# Interface mutations in a minibinder against very short patch repair endonuclease

The starting design is a helical minibinder of 63 residues, modelled against bacterial very short patch repair endonuclease.

Target sequence: MVDRLTPEQRHKNMQRIRNKDSDIELLLRKELWRRGLHYRKNVKHIVGCPDIAFKGLKIAVFCDSEFWHGYDWLNRKDDFKTNREFWIAKIERNMIRDQEVNELLISNGWYVLRFWGKQIKQDVSYCADMIEQAVEERRRCYIKQ

Starting design: SKKEAQKILLELQRAVDESKGISKEVKEFLKKRLENLKKIIDKGHFTQFKVQAKFLQSKLKKQ

In silico complex, binder last:
């Protein structure tokens, strides 16, 4: 339960969440590497700075933290009890920014794949399968052209 | 398949329309996500649709 957390306690929870997101991203990258899928990481020159990119195929992959990106937002919005207005505004701004990033990438011909950290942790193989299928779809598309 | 994707999109549209306790701003955001999903279906990008639809379903998760 997070309904009684002080700002300081919430700040420490954010640091712990960020550390887990780093591990989850690594888990997915290791699985892709194991499959021989050639990606780029830390692609800061691409809108939204995707965690994983296949630049020649225009596939951008984001590993989204549940806390920062609005997982179960219809229910979790009410969990904030202290500094509520600040946290709601910050998370909703992130959700809007995510949509703006998606729109820009899609309009420039990119596939955008977003996975929750929980999905990756619970079933990295599924997430990698979806990325591999997207790679196959884009290769098929470019070969036909 | 396109039929399967269109069915999922309709279910998501219904869930957004029937949702309670969300702000006007969040509802408008979700509607824009649905518009993007429709464009993805029209382009035949079904793997992208499947991943994005599942991601959006998690935002709409019920208690």
């Amino acid at each position: 339960m997070v309904d009684r957390l002080t700002p300081e306690q919430r700040h420490k929870n954010m640091q712990r969440i960020r550390n887990k997101d780093s591990d989850i991203e690594l888990l997915l990258r290791k699985e892709l590497w194991r499959r021989g899928l050639h990606y780029r990481k830390n692609v800061k020159h691409i809108v939204g700075c995707p965690d994983i990119a296949f630049k020649g195929l225009k596939i951008a992959v984001f590993c989204d933290s549940e806390f920062w990106h609005g997982y179960d937002w219809l229910n979790r919005k009410d969990d904030f009890k202290t500094n509520r207005e600040f946290w709601i505004a910050k998370i909703e701004r992130n959700m809007i920014r995510d949509q703006e990033v998606n729109e820009l990438l899609i309009s420039n011909g990119w596939y955008v794949l977003r996975f929750w950290g929980k999905q990756i942790k619970q079933d990295v193989s599924y997430c990698a399968d979806m990325i591999e299928q997207a790679v196959e779809e884009r290769r098929r598309c470019y070969i036909k052209q | 398949s396109k039929k399967e994707a269109q069915k999922i999109l309709l279910e998501l549209q219904r869930a957004v329309d029937e949702s309670k306790g969300i702000s006007k701003e969040v509802k408008e955001f979700l509607k824009k996500r649905l518009e993007n999903l429709k464009k993805i279906i029209d382009k035949g990008h079904f793997t992208q649709f499947k991943v994005q639809a599942k991601f959006l379903q998690s935002k709409l998760k019920k208690q």

The binder's third helix supplies most of the interface. Its Thr47, Gln48, Val51, Gln52 and Phe55 lie along the target strand spanning Tyr111 to Trp116 and the target helix bearing Met130, while its Ser58 and Lys59 form backbone hydrogen bonds with target Asp72 and Trp73. From the binder's second helix, Phe29 rests against target Met95, Ile96 and Gln99. All structures and binding effects described here are computed rather than measured.

## K59I

Compared with the starting design, the mutant carrying K59I shows a predicted gain in affinity. Binder Lys59, late in the third helix, lies against target Trp116 and hydrogen bonds to the backbone of target His69. Isoleucine gives up that bond but keeps the Trp116 contact and the backbone bond to target Trp73, and it also reaches target Met95. Binder Leu60 loses contact with target Leu74. A branched hydrocarbon probably suits the space between methionine and tryptophan better than a charged chain does. This mutant becomes the incumbent, the best design so far.

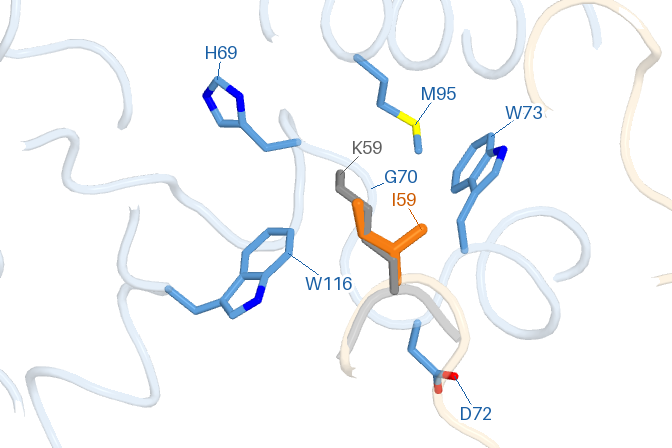
K59I is shown with target His69, Trp73, Met95 and Trp116, with the old side chain in gray, the new one in orange and target residues in blue. Throughout, dashed lines are the polar contacts of just the one model drawn; a bond that most other predictions lack is treated as absent in the text.

## S19A+S58G

Predicted affinity following S19A+S58G turns out higher. Binder loop position 19 only grazes target Leu74 as either serine or alanine. In the third helix, Gly58 sheds the serine's contacts with target Tyr71 and Trp116, including a hydrogen bond to the latter, but retains the backbone bond to target Asp72. Binder Lys50 also eases away from target Met130. These losses do not explain the gain, and neither mutation can be credited alone. Both are carried forward.

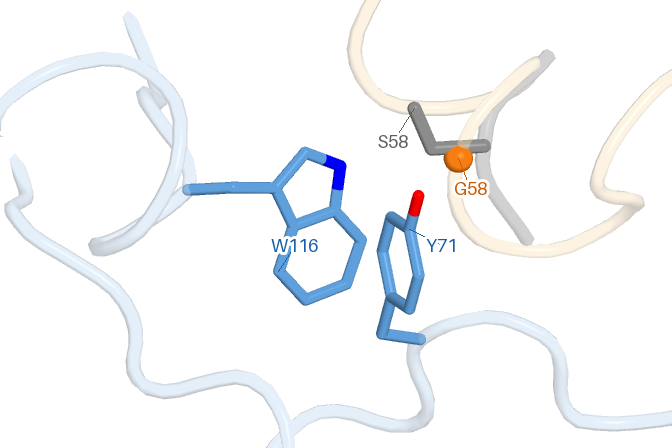
S58G is shown beside target Tyr71 and Trp116.

## I22V+K61M

Placed in the incumbent, I22V+K61M seems inconsequential for predicted binding. Both positions lie in binder loops. Valine preserves the isoleucine's contact with target Leu74, and methionine adds target Tyr71 to the lysine's contact with target Asp72. The added contact brings no evident benefit in this pair, and the incumbent stays.

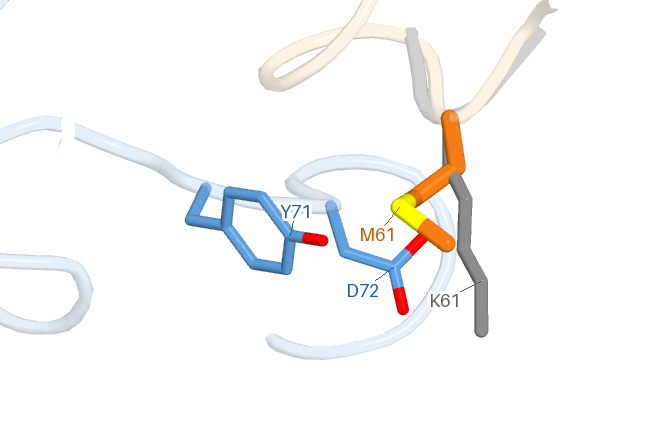
K61M is shown with target Tyr71 and Asp72.

## T47F+K61P

In the presence of T47F+K61P, modelled binding appears greatly diminished. Binder Thr47, early in the third helix, nestles against target Met130, Gln133 and Ala134 and hydrogen bonds to target Glu137. Phenylalanine retains only the Gln133 contact. At binder position 61, proline touches target Leu74 in place of Asp72. The aromatic ring may be too bulky for its site, or proline may redirect the loop, but the pair does not separate these effects. Neither mutation is kept.

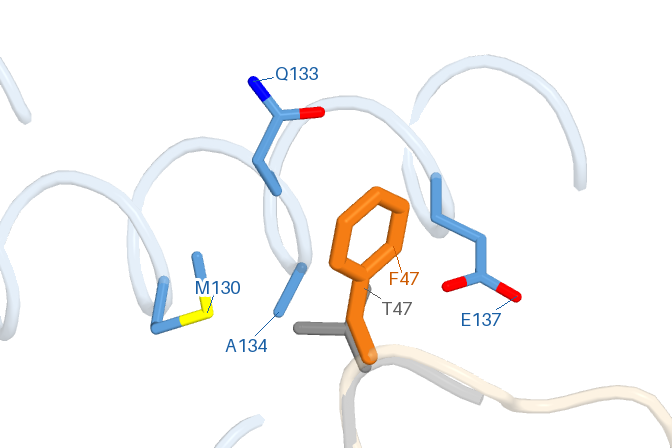
T47F is shown against target Met130, Gln133, Ala134 and Glu137.

## T47V

T47V is estimated to leave binding about the same. Valine is close to threonine in size and shape, and it touches target Met130, Gln133, Ala134 and Glu137, although it cannot form the hydroxyl's hydrogen bond. This suggests that fit matters more here than that bond. The incumbent retains Thr47.

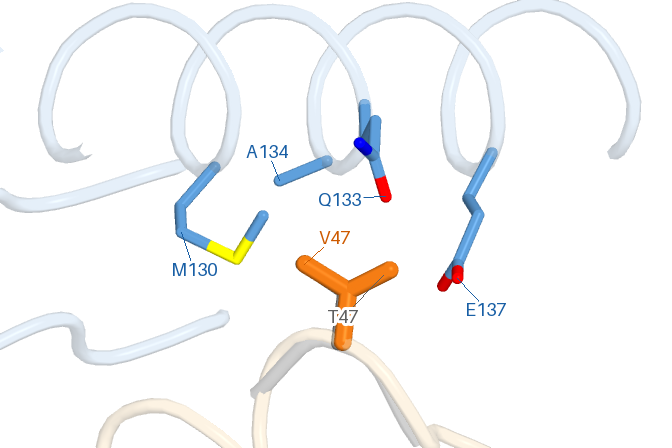
T47V is shown with target Met130, Gln133, Ala134 and Glu137.

## K50R

Grafting K50R onto the incumbent leaves its predicted grip on the target essentially unchanged. This third-helix lysine only skims target Tyr126 and Met130, and arginine adds an equally faint approach to target Gln133. The exchange conserves charge at a seemingly peripheral site and is not adopted.

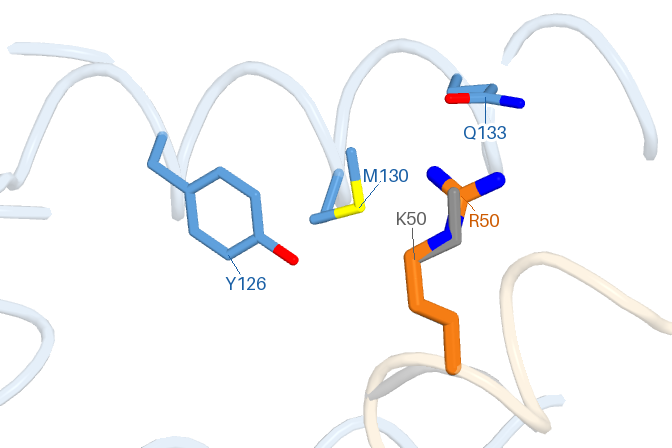
K50R is shown near target Tyr126, Met130 and Gln133.

## F29M

Relative to the incumbent, the binder carrying F29M shows a gain in computed affinity. From the second helix, methionine meets the same target residues as phenylalanine: Met95, Ile96 and Gln99. Nearby, binder Ser23 gains a hydrogen bond to target Glu92 and binder Arg33 gains one to the backbone of target Met95, while binder Val26 parts from target Trp73. Removing the rigid ring may let the facing helices settle together more comfortably. F29M joins the incumbent.

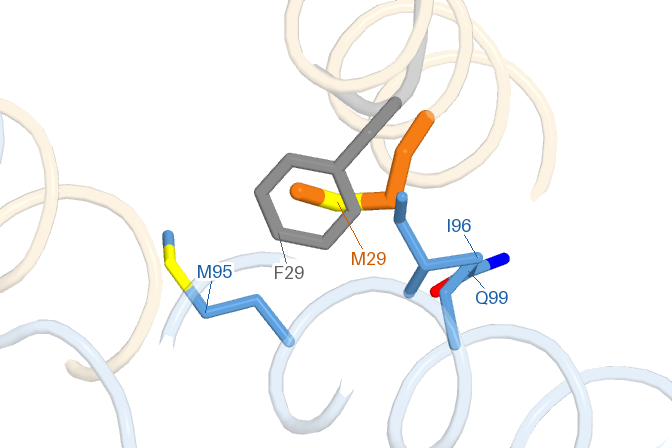
F29M is shown facing target Met95, Ile96 and Gln99.

## R33H

Computed affinity following R33H turns out about the same. In the second helix, histidine exchanges the arginine's bond to the target Met95 backbone for one to target Gln99, and it relieves a close approach to the like-charged target Arg114. Other contacts shift, with binder Gln52 moving its hydrogen bond from the backbone of target Val112 to that of Arg114. Gains and losses plausibly cancel, and the binder keeps Arg33.

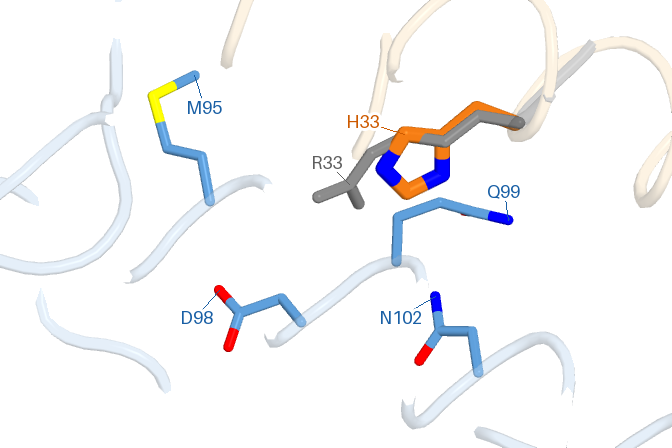
R33H is shown with target Met95, Asp98, Gln99 and Asn102.

## K61N

K61N seems to make little difference to modelled binding. In the incumbent, loop residue Lys61 contacts target Tyr71 and Asp72 and hydrogen bonds to the former, but sits near the positive charge of target Lys118. Asparagine removes that charge pairing and bonds to Asp72 instead, leaving Tyr71. The trade appears even and is not carried forward.

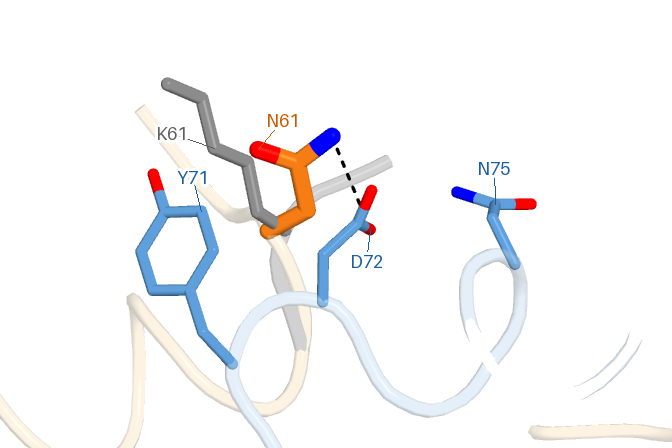
K61N is shown beside target Tyr71, Asp72 and Asn75.

## E25Q+M29T

With E25Q+M29T present, predicted binding appears unaffected. Position 25 of the second helix only brushes target Ile96 in either form. Binder Thr29 holds target Ile96 and Gln99 but no longer reaches target Met95, whose backbone also loses its bond from binder Arg33. This tolerance hints that the earlier gain at position 29 owes more to removing the ring than to methionine itself. The incumbent stands.

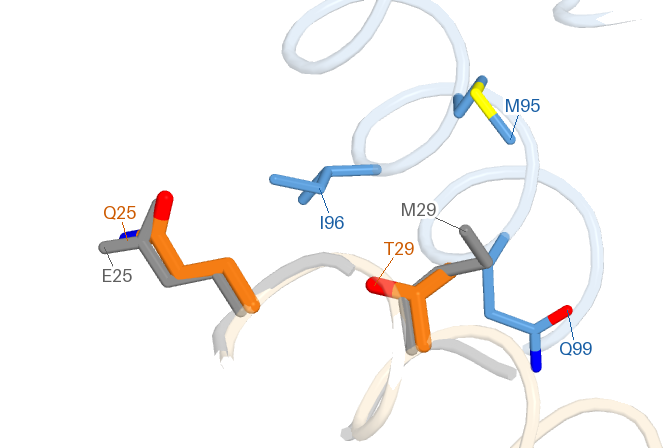
M29T and E25Q are shown with target Met95, Ile96 and Gln99.

## V51I+I59A

V51I+I59A is estimated to diminish binding. Within the third helix, Ile51 keeps the valine's contacts with target Leu113, Phe115 and Met130. Binder Ala59 makes backbone bonds to target Asp72 and Trp73 but loses the side-chain contacts with target Met95 and Trp116. Vacating that hydrophobic site is the likelier cause, consistent with K59I, although crowding by Ile51 is not excluded. The mutant is discarded.

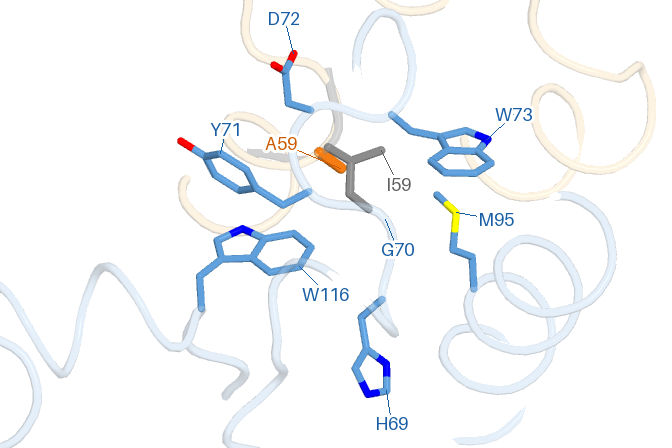
I59A is shown with target Asp72, Trp73, Met95 and Trp116.

## G58E

Introducing G58E into the incumbent leaves its modelled hold on the target much as it was. Glutamate keeps the backbone bond to target Asp72, restores contact with target Tyr71 and Trp116, and hydrogen bonds to the tyrosine, while binder Lys54 loses target Gln119. This third-helix position therefore seems not to require glycine, although Gly58 is retained.

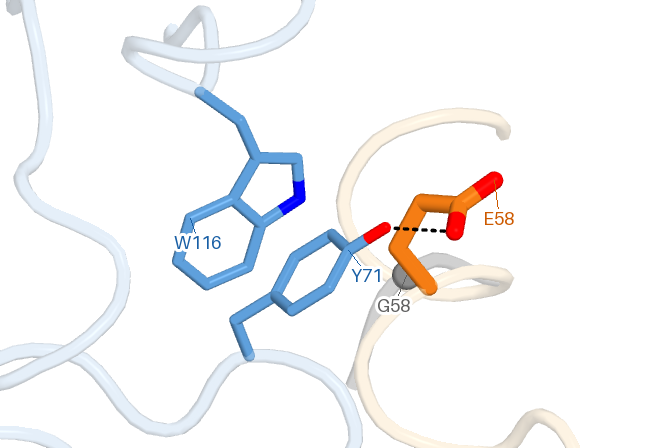
G58E is shown next to target Tyr71 and Trp116.

## Q52A

Against the incumbent, the Q52A mutant shows no appreciable change in predicted affinity. Binder Gln52, in the third helix, hydrogen bonds to the backbone of target Val112, whereas alanine makes no lasting contact. The bond may be worth little more than the bonds to water that it replaces. The mutation is not kept.

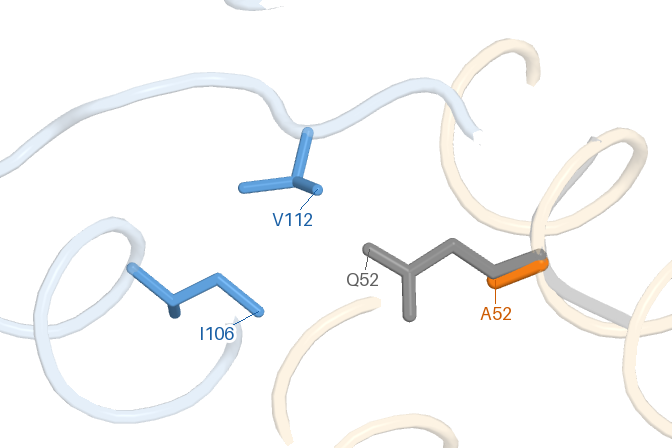
Q52A is shown with target Ile106 and Val112.

## E25A+K62H

Expected affinity following E25A+K62H is essentially unchanged. In the second helix, Ala25 stays at the fringe of target Ile96, as the glutamate does. In the binder's terminal loop, His62 gives up the lysine's glancing contacts with target Asp72 and Asn75. Neighboring binder Lys61 leaves target Tyr71 and forms a salt bridge with Asp72. Both mutated sites appear marginal, and the incumbent remains.

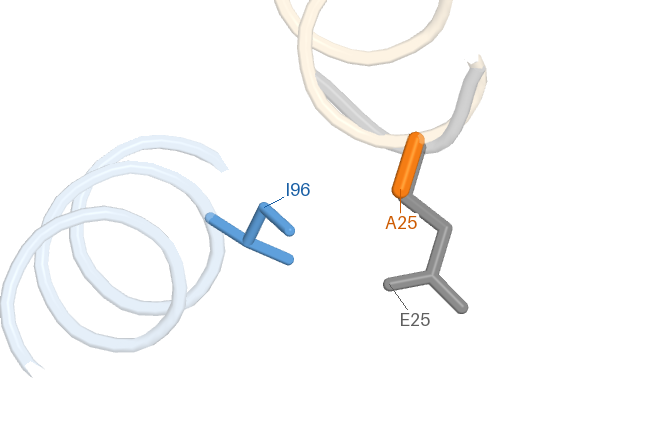
E25A is shown near target Ile96.

## G21N

G21N, when placed in the incumbent, seems neutral for computed binding. This binder loop residue keeps its backbone bond to target Lys77 and adds a hydrogen bond to the backbone of target Leu74. Binder Lys61 meanwhile loses its bond to target Tyr71, which may offset the addition. The binder keeps Gly21.

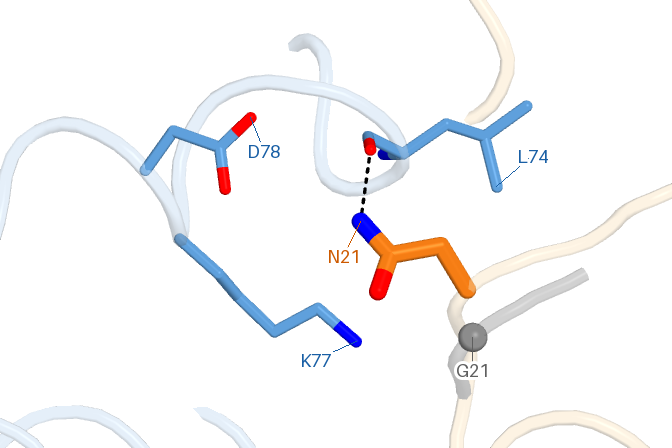
G21N is shown with target Leu74, Lys77 and Asp78.

## R33I+F55L

In the presence of R33I+F55L, predicted binding appears weaker. In the second helix, Ile33 still touches target Gln99 but loses the bond to the target Met95 backbone. In the third, Leu55 keeps target Arg114 and Trp116 but lacks the phenylalanine's reach to target Asp64 and Phe115. Since R33H loses the same bond without penalty, the missing ring is a plausible cause. However, histidine forms a replacement bond and isoleucine does not, so either mutation could contribute. Neither is adopted.

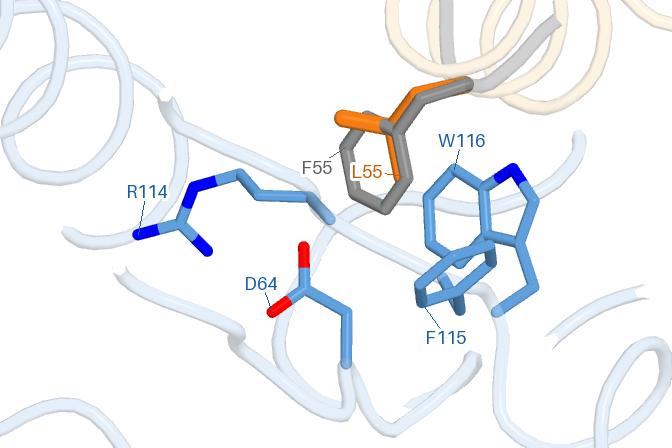
F55L is shown against target Asp64, Arg114, Phe115 and Trp116.

## S19A+F29M+S58G+K59I

The best design overall combines S19A+F29M+S58G+K59I. It is predicted to bind far better than the starting design, and its interface is modelled with confidence.

Final design: SKKEAQKILLELQRAVDEAKGISKEVKEMLKKRLENLKKIIDKGHFTQFKVQAKFLQGILKKQ

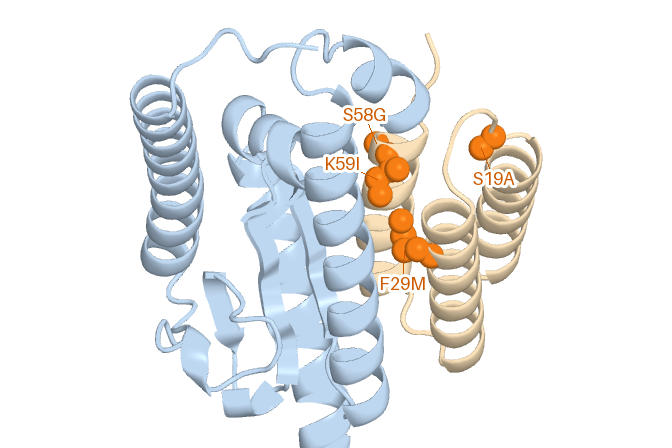
The whole final complex is shown with the target in pale blue, the binder in pale orange and the side chains that differ from the start as orange spheres.

The predictions favor a binder whose third helix presents well-fitted, largely nonpolar side chains while its backbone bonds to target Asp72, Trp73 and Trp116. The clearest preference is for isoleucine at binder position 59, bridging target Met95 and Trp116. Binder Phe55 and Val51 cover the target strand, and position 47 accepts a compact threonine or valine. On the second helix, position 29 favors methionine over phenylalanine, with threonine apparently tolerated. Binder Ala19 and Gly58 are favored as a pair, although glutamate also serves at 58.

Rearranging hydrogen bonds at binder positions 21, 33, 52 and 61 offers little predicted gain. The changes to avoid, each seen only within a pair, are an aromatic ring at 47 with proline at 61, alanine at 59 with isoleucine at 51, and leucine at 55 with isoleucine at 33.